# Review of a nanobody interface with a metallophosphoesterase family protein

The starting design was a 119-residue nanobody set against the strands and a neighboring helix of a metallophosphoesterase family protein from Pseudomonadota, possibly a single domain of it. All structures and changes in binding described here were computed, not measured.

Target sequence: MRLIHTSDWHLGQTLHGQDRDHEHARFLDWLLRQLEEQRADVLLIAGDIFDTINPPLKAQERLYDFIVSAHRRLPRLEIVMIAGNHDSGARIELPAPLMKRLNAHAIGRIGWGEVSLHHF

Starting nanobody: QVQLVESGGGLVQAGGTLKLSCAASGSISGIIKMAWYRQAPGKQRELVASINDDGGTFYADSVKGRFTISKDNAENTLYLRMNSLKPEDTAVYYCKALDLEGDDADIYWGQGTQVTVSS

Folding the sequences together gives this model.
């Protein structure tokens, strides 16, 4: 079983008033290649996936595109997203049935009603 | 450690029904998802159905409406009721559990049970 653990992505972050979308896109492309090269069984994303509770649309599109691309390349990959402090109330706009089709799991019920955090 | 033991496979005529069981034992409190996969000869193992710890289910399009996944929490047993079986459902069926404890995740597989559907 091959597990890749990542954390604290902070999608939507800016530095000195400039968004870092290009840097996040390069990181996600690199991660896709790592998942494929190592034939990962699980991707664990812990901590702050988004930089704010209300992430910009571009940051949300980055996450969605990544999950779809990862599932396409590794159809059996399990993606587990564990809510961080900044993700409390954060919105992942994908509905639960679509997430399950893509083997993606959001622990802490991000974006689908009452927020519930599991201890980690 | 989680141990998964499948049973209930066998030979059945097309149109028939089977019910598969997967008994889970060991350190099972961290399981967040259980699933059935199947592998036909010469093909890749594919997801058939899954059930999360909150009861949410998913079904592959090829089995939707014919198969039902369920879990008995008192007995820690996962089920797959397969109705209207077709020859293309012939495969070894595997039970899978996704376990999460803290920041660590593990995947467990059963040994599989053969299902053969004759025309």
């Amino acid at each position: 079983m091959r597990l890749i653990h990542t954390s604290d992505w902070h999608l939507g972050q800016t530095l000195h008033g400039q968004d870092r979308d290009h840097e996040h896109a390069r990181f996600l492309d690199w991660l896709l290649r790592q998942l494929e090269e190592q034939r990962a069984d699980v991707l664990l994303i812990a901590g702050d996936i988004f930089d704010t509770i209300n992430p910009p649309l571009k940051a949300q599109e980055r996450l969605y595109d990544f999950i779809v691309s990862a599932h396409r390349r590794l159809p059996r990959l399990e993606i587990v997203m564990i809510a961080g402090n900044h993700d409390s109330g954060a919105r992942i706009e994908l509905p639960a049935p679509l997430m399950k089709r893509l083997n993606a799991h959001a622990i802490g019920r991000i974006g689908w009603g009452e927020v519930s955090l599991h201890h980690f | 450690q989680v141990q998964l033991v499948e049973s209930g496979g066998g030979l059945v005529q097309a149109g028939g029904t089977l019910k598969l069981s997967c008994a889970a034992s060991g350190s099972i409190s961290g399981i967040i998802k259980m699933a059935w996969y199947r592998q036909a000869p010469g093909k890749q193992r594919e997801l058939v159905a899954s059930i999360n710890d909150d009861g949410g289910t998913f079904y592959a399009d090829s089995v939707k409406g014919r198969f039902t996944i369920s879990k008995d929490n008192a007995e820690n047993t996962l089920y797959l009721r397969m109705n209207s079986l077709k020859p293309e459902d012939t495969a070894v069926y595997y039970c899978k559990a996704l376990d999460l404890e803290g920041d660590d995740a593990d995947i467990y597989w059963g040994q599989g049970t053969q299902v053969t559907v004759s025309s």

Residues are numbered sequentially along each chain, not by an antibody scheme. CDR3 lay across the strands, with binder L98, L100 and I107 covering a patch that included target V42, V80, I82 and the target's own I107. Binder K33 and K96 both formed salt bridges with target E78. In CDR2, F58 rested against K100 and R101 of the target helix.

Each trial was built on and compared with the reference, the best design up to that point.

## The target strands around E78 and V42

Trial 1 combined K33E and G56Q. Binder K33 had paired with target E78, hydrogen-bonded to N103 and leaned on H105, while G56 had grazed target K100. Predicted affinity fell sharply, and no reliable pose emerged. A carboxylate facing E78 would probably be repelled, though that edit was not tested alone.

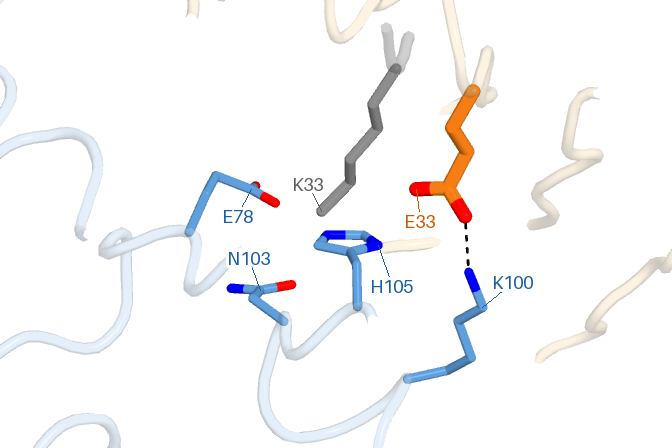
K33E near target E78, K100, N103 and H105, with the old side chain gray, the new one orange and target residues blue. These views use one predicted model apiece and draw its polar contacts as dashes; the description keeps to bonds found in a majority of the models.

Trial 2 made I32Q, where the binder had brushed target I107, and I107A, where it had rested on target D41 and V42. The pair strongly disfavored predicted binding and left the binder's placement uncertain. Both edits removed nonpolar surface, which the strands may need.

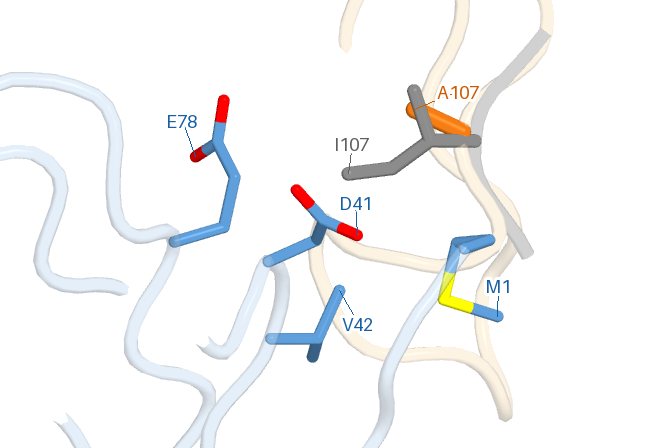
I107A overlaid on the reference pose, with target M1, D41, V42 and E78.

Trial 3 introduced D54T, D103N and I107F. Binder D54 had no consistent partner, D103 had touched target H5, and I107 had met target D41 and V42. With these edits, modelled binding appeared greatly diminished, without a dependable pose. The phenyl ring may have been too bulky for its site.

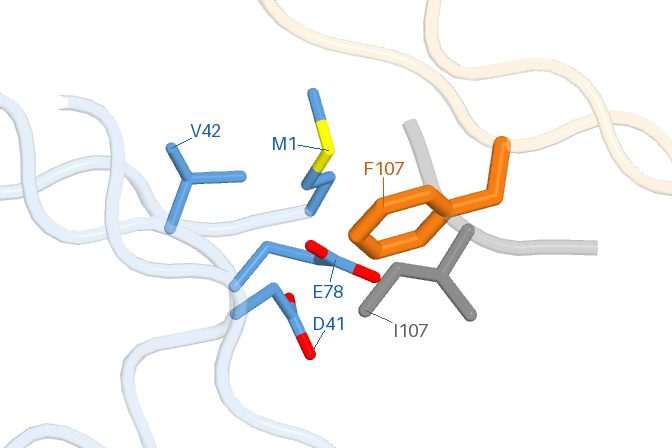
I107F with target M1, D41, V42 and E78.

Trial 4 paired G56K, at the glycine grazing target K100, with I107V, at the isoleucine on target D41 and V42. This left predicted affinity about unchanged, so the reference stayed. K56 found no steady partner, V107 only skimmed target M1, D41, V42 and E78, and binder L98 gained contact with target V80. A slightly smaller branched side chain seemed tolerable at binder 107.

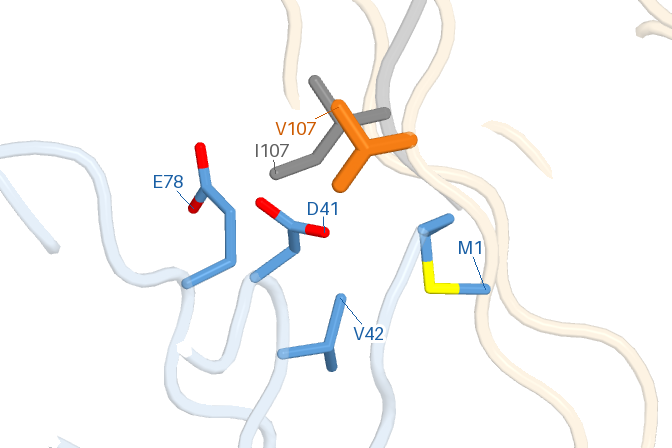
I107V with target M1, D41, V42 and E78.

Trial 5 applied K33L and K96H to the lysines bridging target E78, and D106S to a residue skimming target M1. The set appeared highly detrimental to predicted binding, and no clear pose was found. Losing both lysines plausibly left E78 without a countercharge.

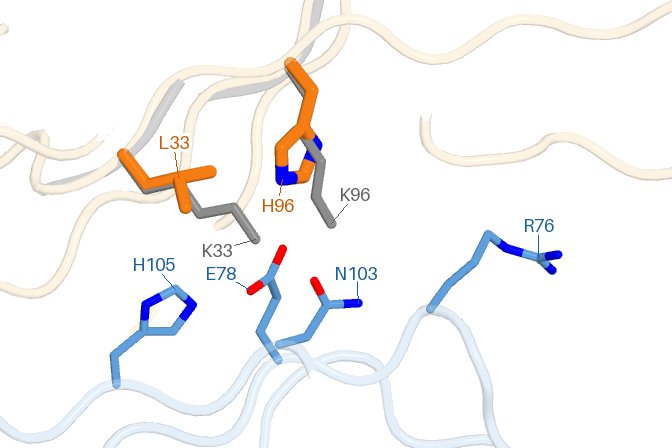
K33L and K96H overlaid on the reference pose, with target R76, E78, N103 and H105.

Trial 6 made L100V and A105S. Binder L100 had covered target V80, I82 and I107, and A105 had lightly touched target M1, L3 and V42. Computed affinity dropped far below the reference, with no trustworthy pose. Valine's shorter reach and a hydroxyl beside nonpolar residues could each have contributed.

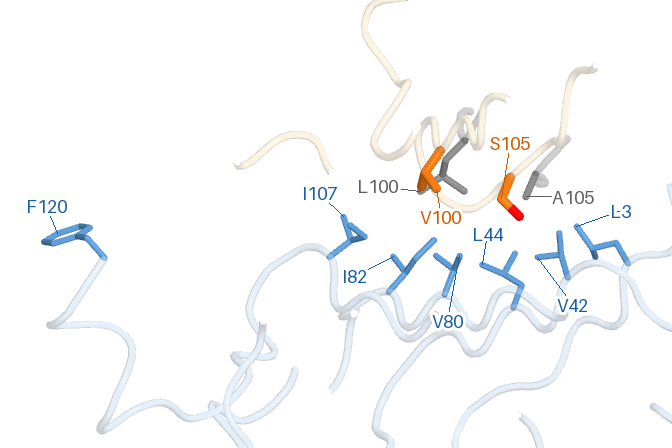
L100V and A105S with target L3, V42, L44, V80, I82 and I107.

Trial 7 combined L98V, L100M and I107T. Binder L98 had lain on target E78 and H105, L100 on target V80, I82 and I107, and binder I107 on target D41 and V42. These CDR3 edits heavily disfavored modelled binding, and the pose was unresolved. Reshaping three aliphatic side chains at once probably spoiled the fit.

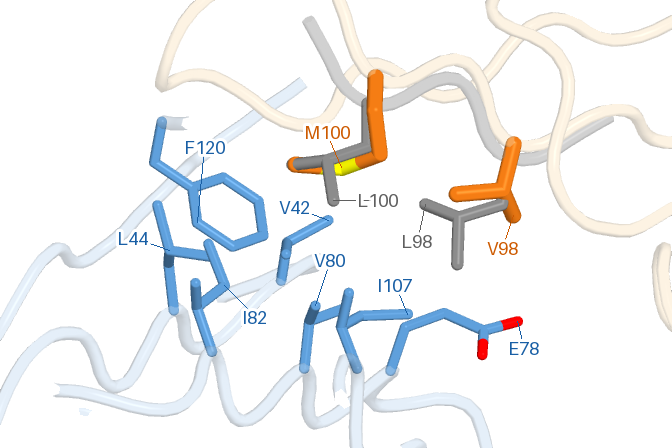
L100M and L98V overlaid on the reference pose, with target E78, V80, I82 and I107.

## The target helix at K100 and R101

Trial 8 made I32T, at the light contact with target I107, and F58K, at the ring against target K100 and R101. In their presence, predicted binding appeared much weaker, with no settled pose. A lysine beside two basic residues may have been repelled.

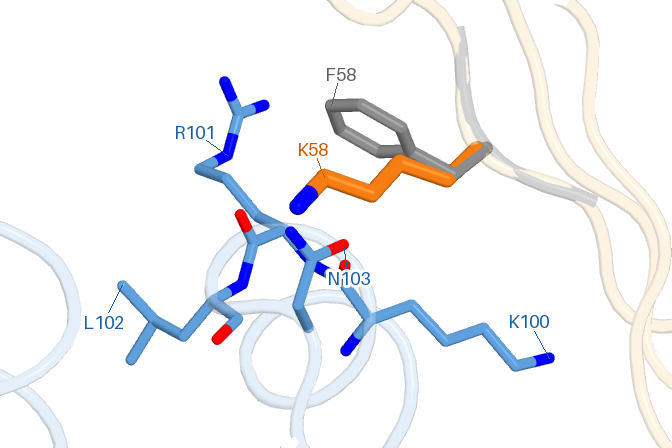
F58K overlaid on the reference pose, with target K100, R101, L102 and N103.

Trial 9 comprised I32V, F58L and A105G, trimming side chains that had respectively brushed target I107, rested on K100 and R101, and skimmed M1, L3 and V42. It lowered expected affinity greatly and gave no reliable pose. Small packing losses may have added up, or glycine may have loosened CDR3.

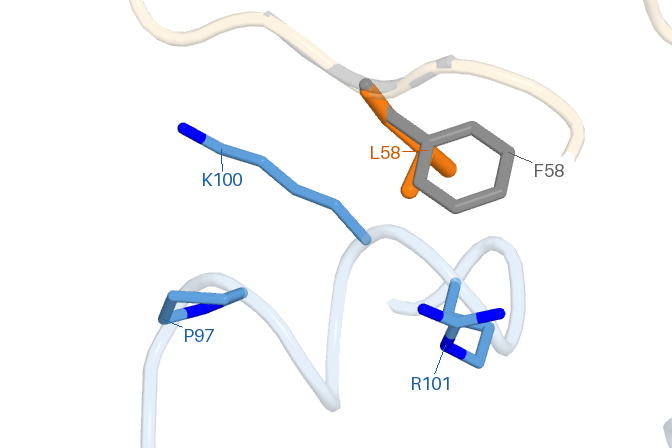
F58L overlaid on the reference pose, with target P97, K100 and R101.

Trial 10 brought together N52F, G56S and I107V. Binder N52 had grazed target K100 and H105, G56 had grazed K100, and I107 had sat on target D41 and V42. The combination appeared beneficial to predicted binding and became the reference. F52 now lay against target K100 and H105, S56 hydrogen-bonded to K100, and V107 met target V42 and E78. Binder D54 gained a salt bridge to K100 as F58 lost contact with it, while binder R45 reached target R76 and L98 reached target V80. Since I107V had been part of a neutral pair, the gain probably came from CDR2 giving the target lysine both an aromatic surface and polar partners.

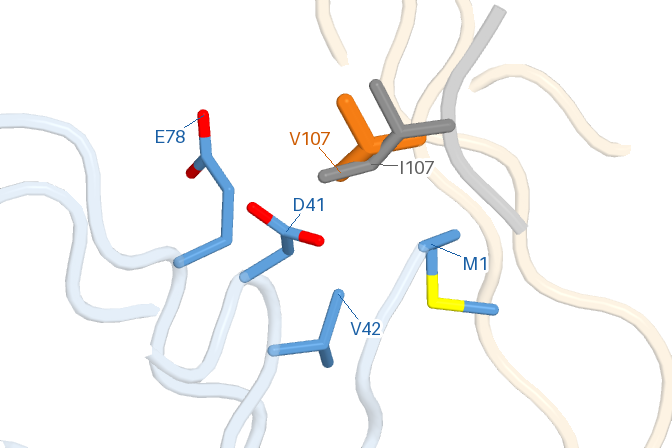
I107V with target M1, D41, V42 and E78.

## Contacts from the helix to the target's N-terminus

Trial 11 made K33V and F58Y. Binder K33 had engaged target E78, N103 and H105, and F58 had touched target R101. Relative to the new reference, predicted affinity was far lower and the pose indeterminate. Valine can supply neither the salt bridge nor the hydrogen bonds, a likely cause.

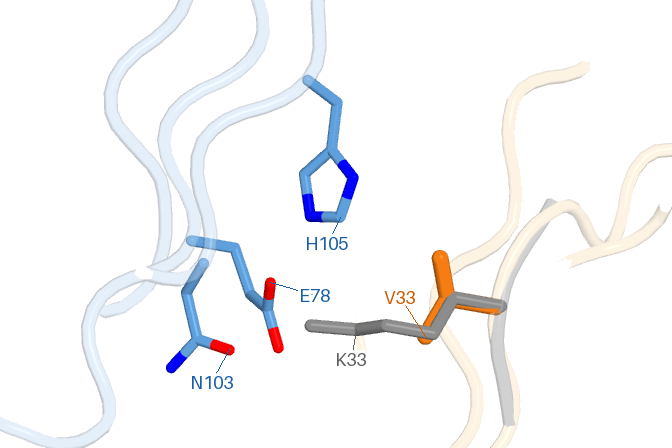
K33V overlaid on the reference pose, with target E78, N103 and H105.

Trial 12 introduced A105Y, D106L and V107Y. Binder A105 had skimmed target M1, L3, V42 and V80, D106 had rested on M1, and V107 on V42 and E78. The edits strongly disfavored computed binding, leaving no credible pose. Two tyrosines may have crowded CDR3 off the strands.

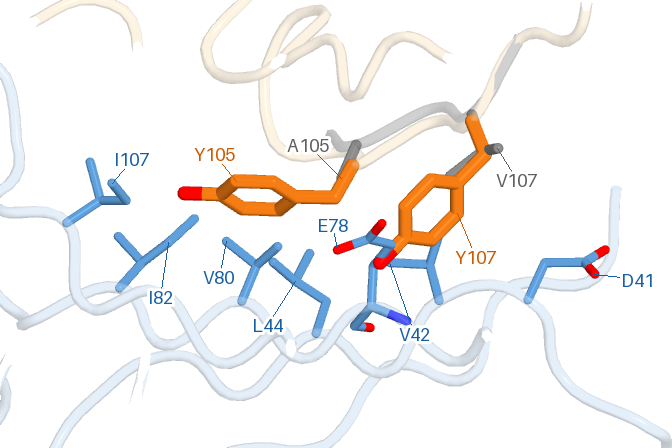
A105Y and V107Y overlaid on the reference pose, with target D41, V42, L44, E78 and V80.

Trial 13 paired F58E, at the contact with target R101, with D106T, at the contact with target M1. With both present, modelled binding appeared enhanced, and this design became the reference. E58 lay against target P97 and R101, and T106 still touched M1. An acid may suit this basic helix, but E58 showed no salt bridge, and neither edit was isolated.

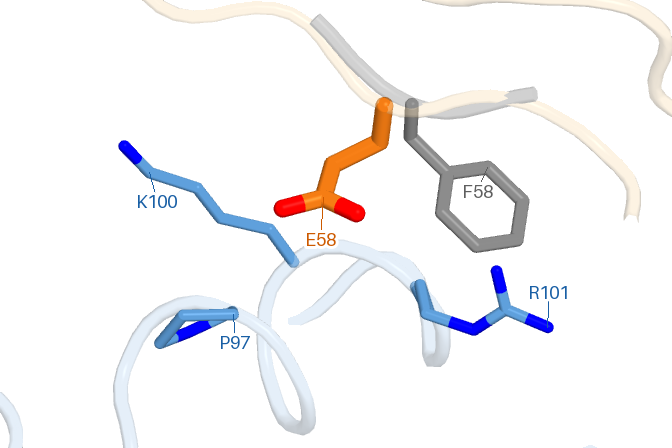
F58E with target P97, K100 and R101.

Trial 14 combined S56E, Y59D and L100G. Binder S56 had hydrogen-bonded to target K100, Y59 had made a backbone hydrogen bond to target R101, and L100 had touched target I107. The set cut predicted affinity severely, and the binder could not be placed with confidence. Removing the leucine side chain and crowding CDR2 with acids were both plausible causes.

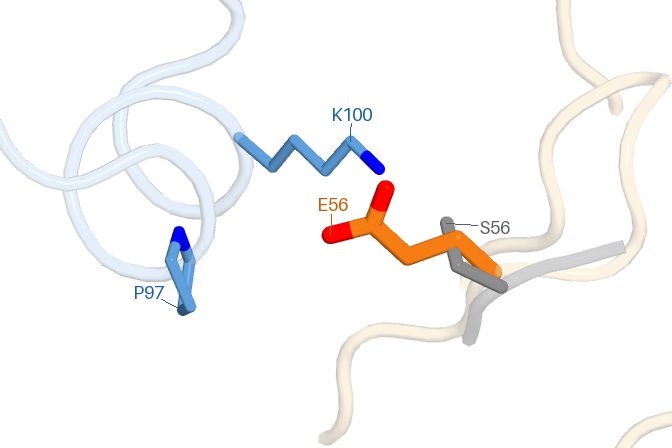
S56E overlaid on the reference pose, with target P97 and K100.

## The nonpolar strand face and the surroundings of target K100

Trial 15 made F52Y, A105P and V107I. Binder F52 had lain on target K100 and H105, A105 had brushed target M1, L3 and V42, and V107 had touched V42. Together they appeared detrimental to predicted binding. Y52 kept the ring's contacts and added a hydrogen bond to the K100 backbone, P105 settled on target V42, L44 and V80, and binder I107 spread over target M1, D41, V42 and E78. Binder E58 also gained a salt bridge to target R101. These richer contacts did not explain the loss.

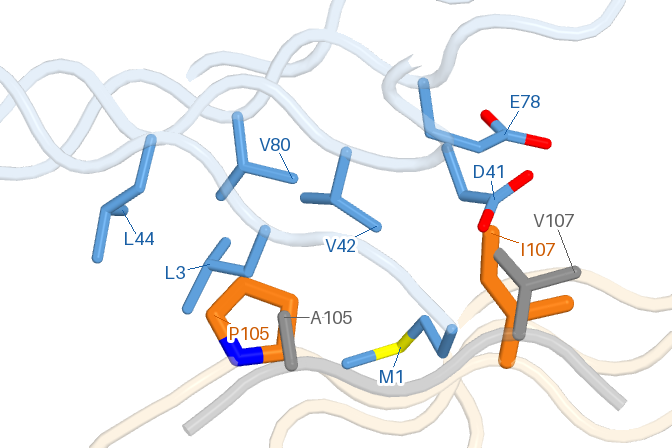
V107I and A105P with target M1, D41, V42, L44, E78 and V80.

Trial 16 applied D54N to the aspartate bridging target K100 and L100R to the leucine on target I107. Expected affinity was lowered relative to the reference. N54 merely grazed K100, while R100 still lay on target I107, now joined by binder I32, and binder E58 bridged to target R101. The lost ion pair at K100, or a charge on nonpolar surface, probably outweighed those additions.

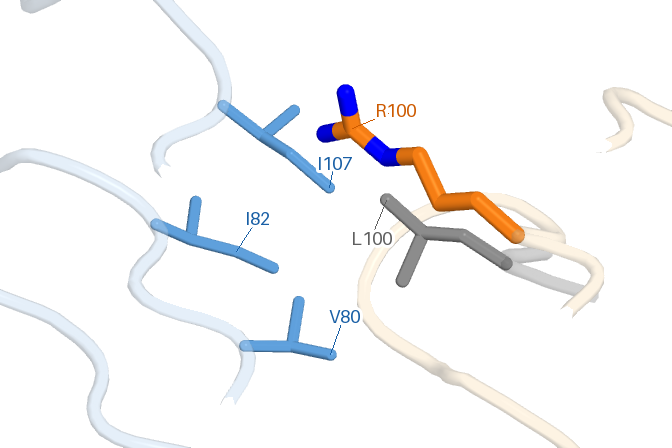
L100R with target V80, I82 and I107.

Trial 17 comprised D53S, E58L and A105P. Binder D53 had no regular partner, E58 had lain on target P97 and R101, and A105 had brushed target M1, L3 and V42. The edits favored predicted binding and were carried forward as the reference. S53 remained free, L58 leaned on target K100 and R101, and P105 covered target V42, L44 and V80. Binder D103 gained contact with target I82, and V107 with target E78. Proline may have filled the patch and stiffened the loop, but P105 and L58 had each appeared in a losing set, so any benefit could be masked or altered by accompanying edits.

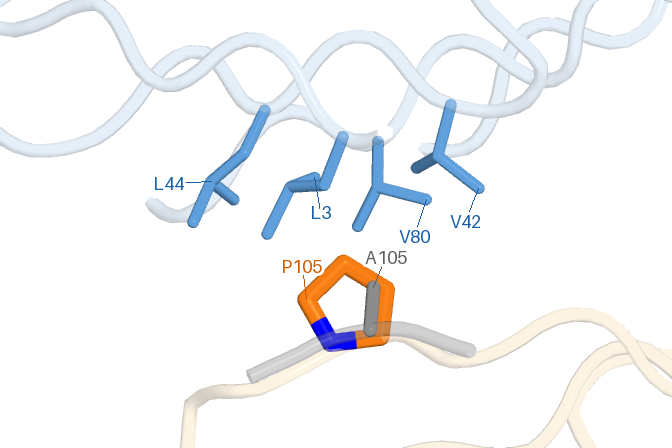
A105P with target L3, V42, L44 and V80.

Trial 18 made D54K, L58Y and P105V. Binder D54 had bridged to target K100, L58 had touched K100 and R101, and P105 had covered target V42, L44 and V80. Computed binding appeared greatly diminished. K54 had no stable partner, Y58 kept only R101, and V105 missed L44. Binder R45 lost its backbone hydrogen bond to target R76, and D103 and T106 left target I82 and M1. Charge reversal beside K100 and a looser CDR3 were likely contributors.

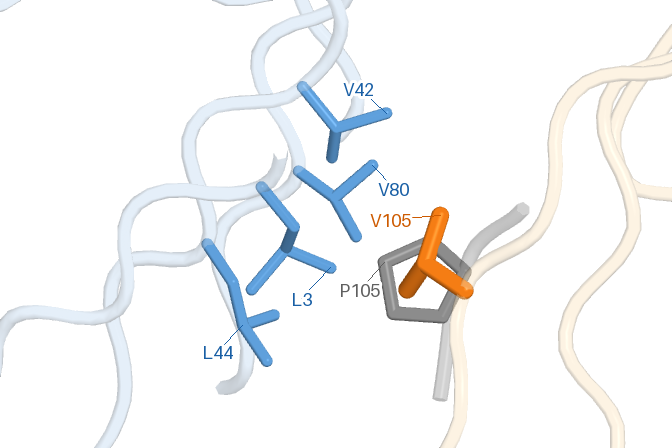
P105V with target L3, V42, L44 and V80.

Trial 19 introduced I32M, L100Y and P105Y, at residues that had respectively touched target H105, target I107, and the patch of V42, L44 and V80. The set appeared very harmful to predicted binding and yielded no dependable pose. The rings may have been too large to fit between CDR3 and the strands.

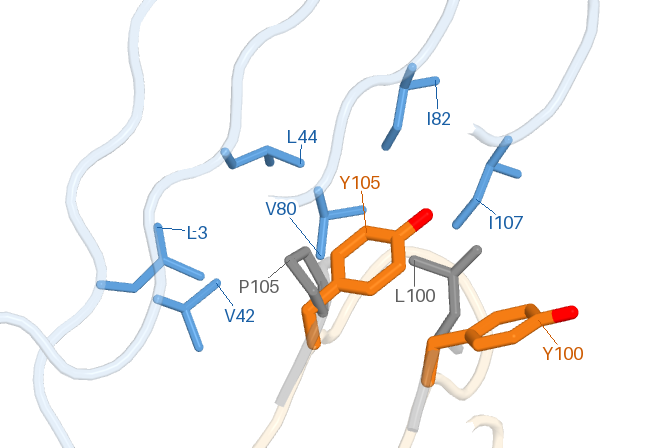
P105Y and L100Y with target L3, V42, L44, V80, I82 and I107.

## The whole interface

The best design came from trial 17 and differed from the start by N52F, D53S, G56S, F58L, A105P, D106T and I107V. It was predicted to bind far better than the starting nanobody, with a confidently modelled interface.

Final nanobody: QVQLVESGGGLVQAGGTLKLSCAASGSISGIIKMAWYRQAPGKQRELVASIFSDGSTLYADSVKGRFTISKDNAENTLYLRMNSLKPEDTAVYYCKALDLEGDDPTVYWGQGTQVTVSS

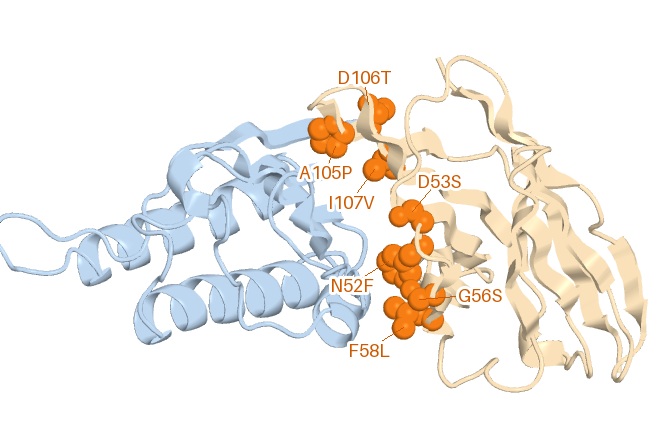
The final complex, with the target pale blue, the binder pale orange and side chains that differ from the start as orange spheres.

The predictions favored three groups of binder contacts, inferred throughout from combined edits. Lysines at 33 and 96 supplied positive charge to target E78. Around target K100, the preferred set was phenylalanine at 52, aspartate at 54 and serine at 56, with leucine or glutamate at 58 beside target R101. On the strands, the preference was for moderately sized nonpolar side chains: leucines at 98 and 100, proline at 105 and valine at 107, with threonine at 106 against target M1.

The predictions argued against replacing binder K33, K96, D54 or L100, putting lysine at 54 or 58, or placing aromatic rings at 100, 105 or 107. They favored complementary charges at target E78 and K100 and a compact, aliphatic CDR3 surface over target V42, L44 and V80.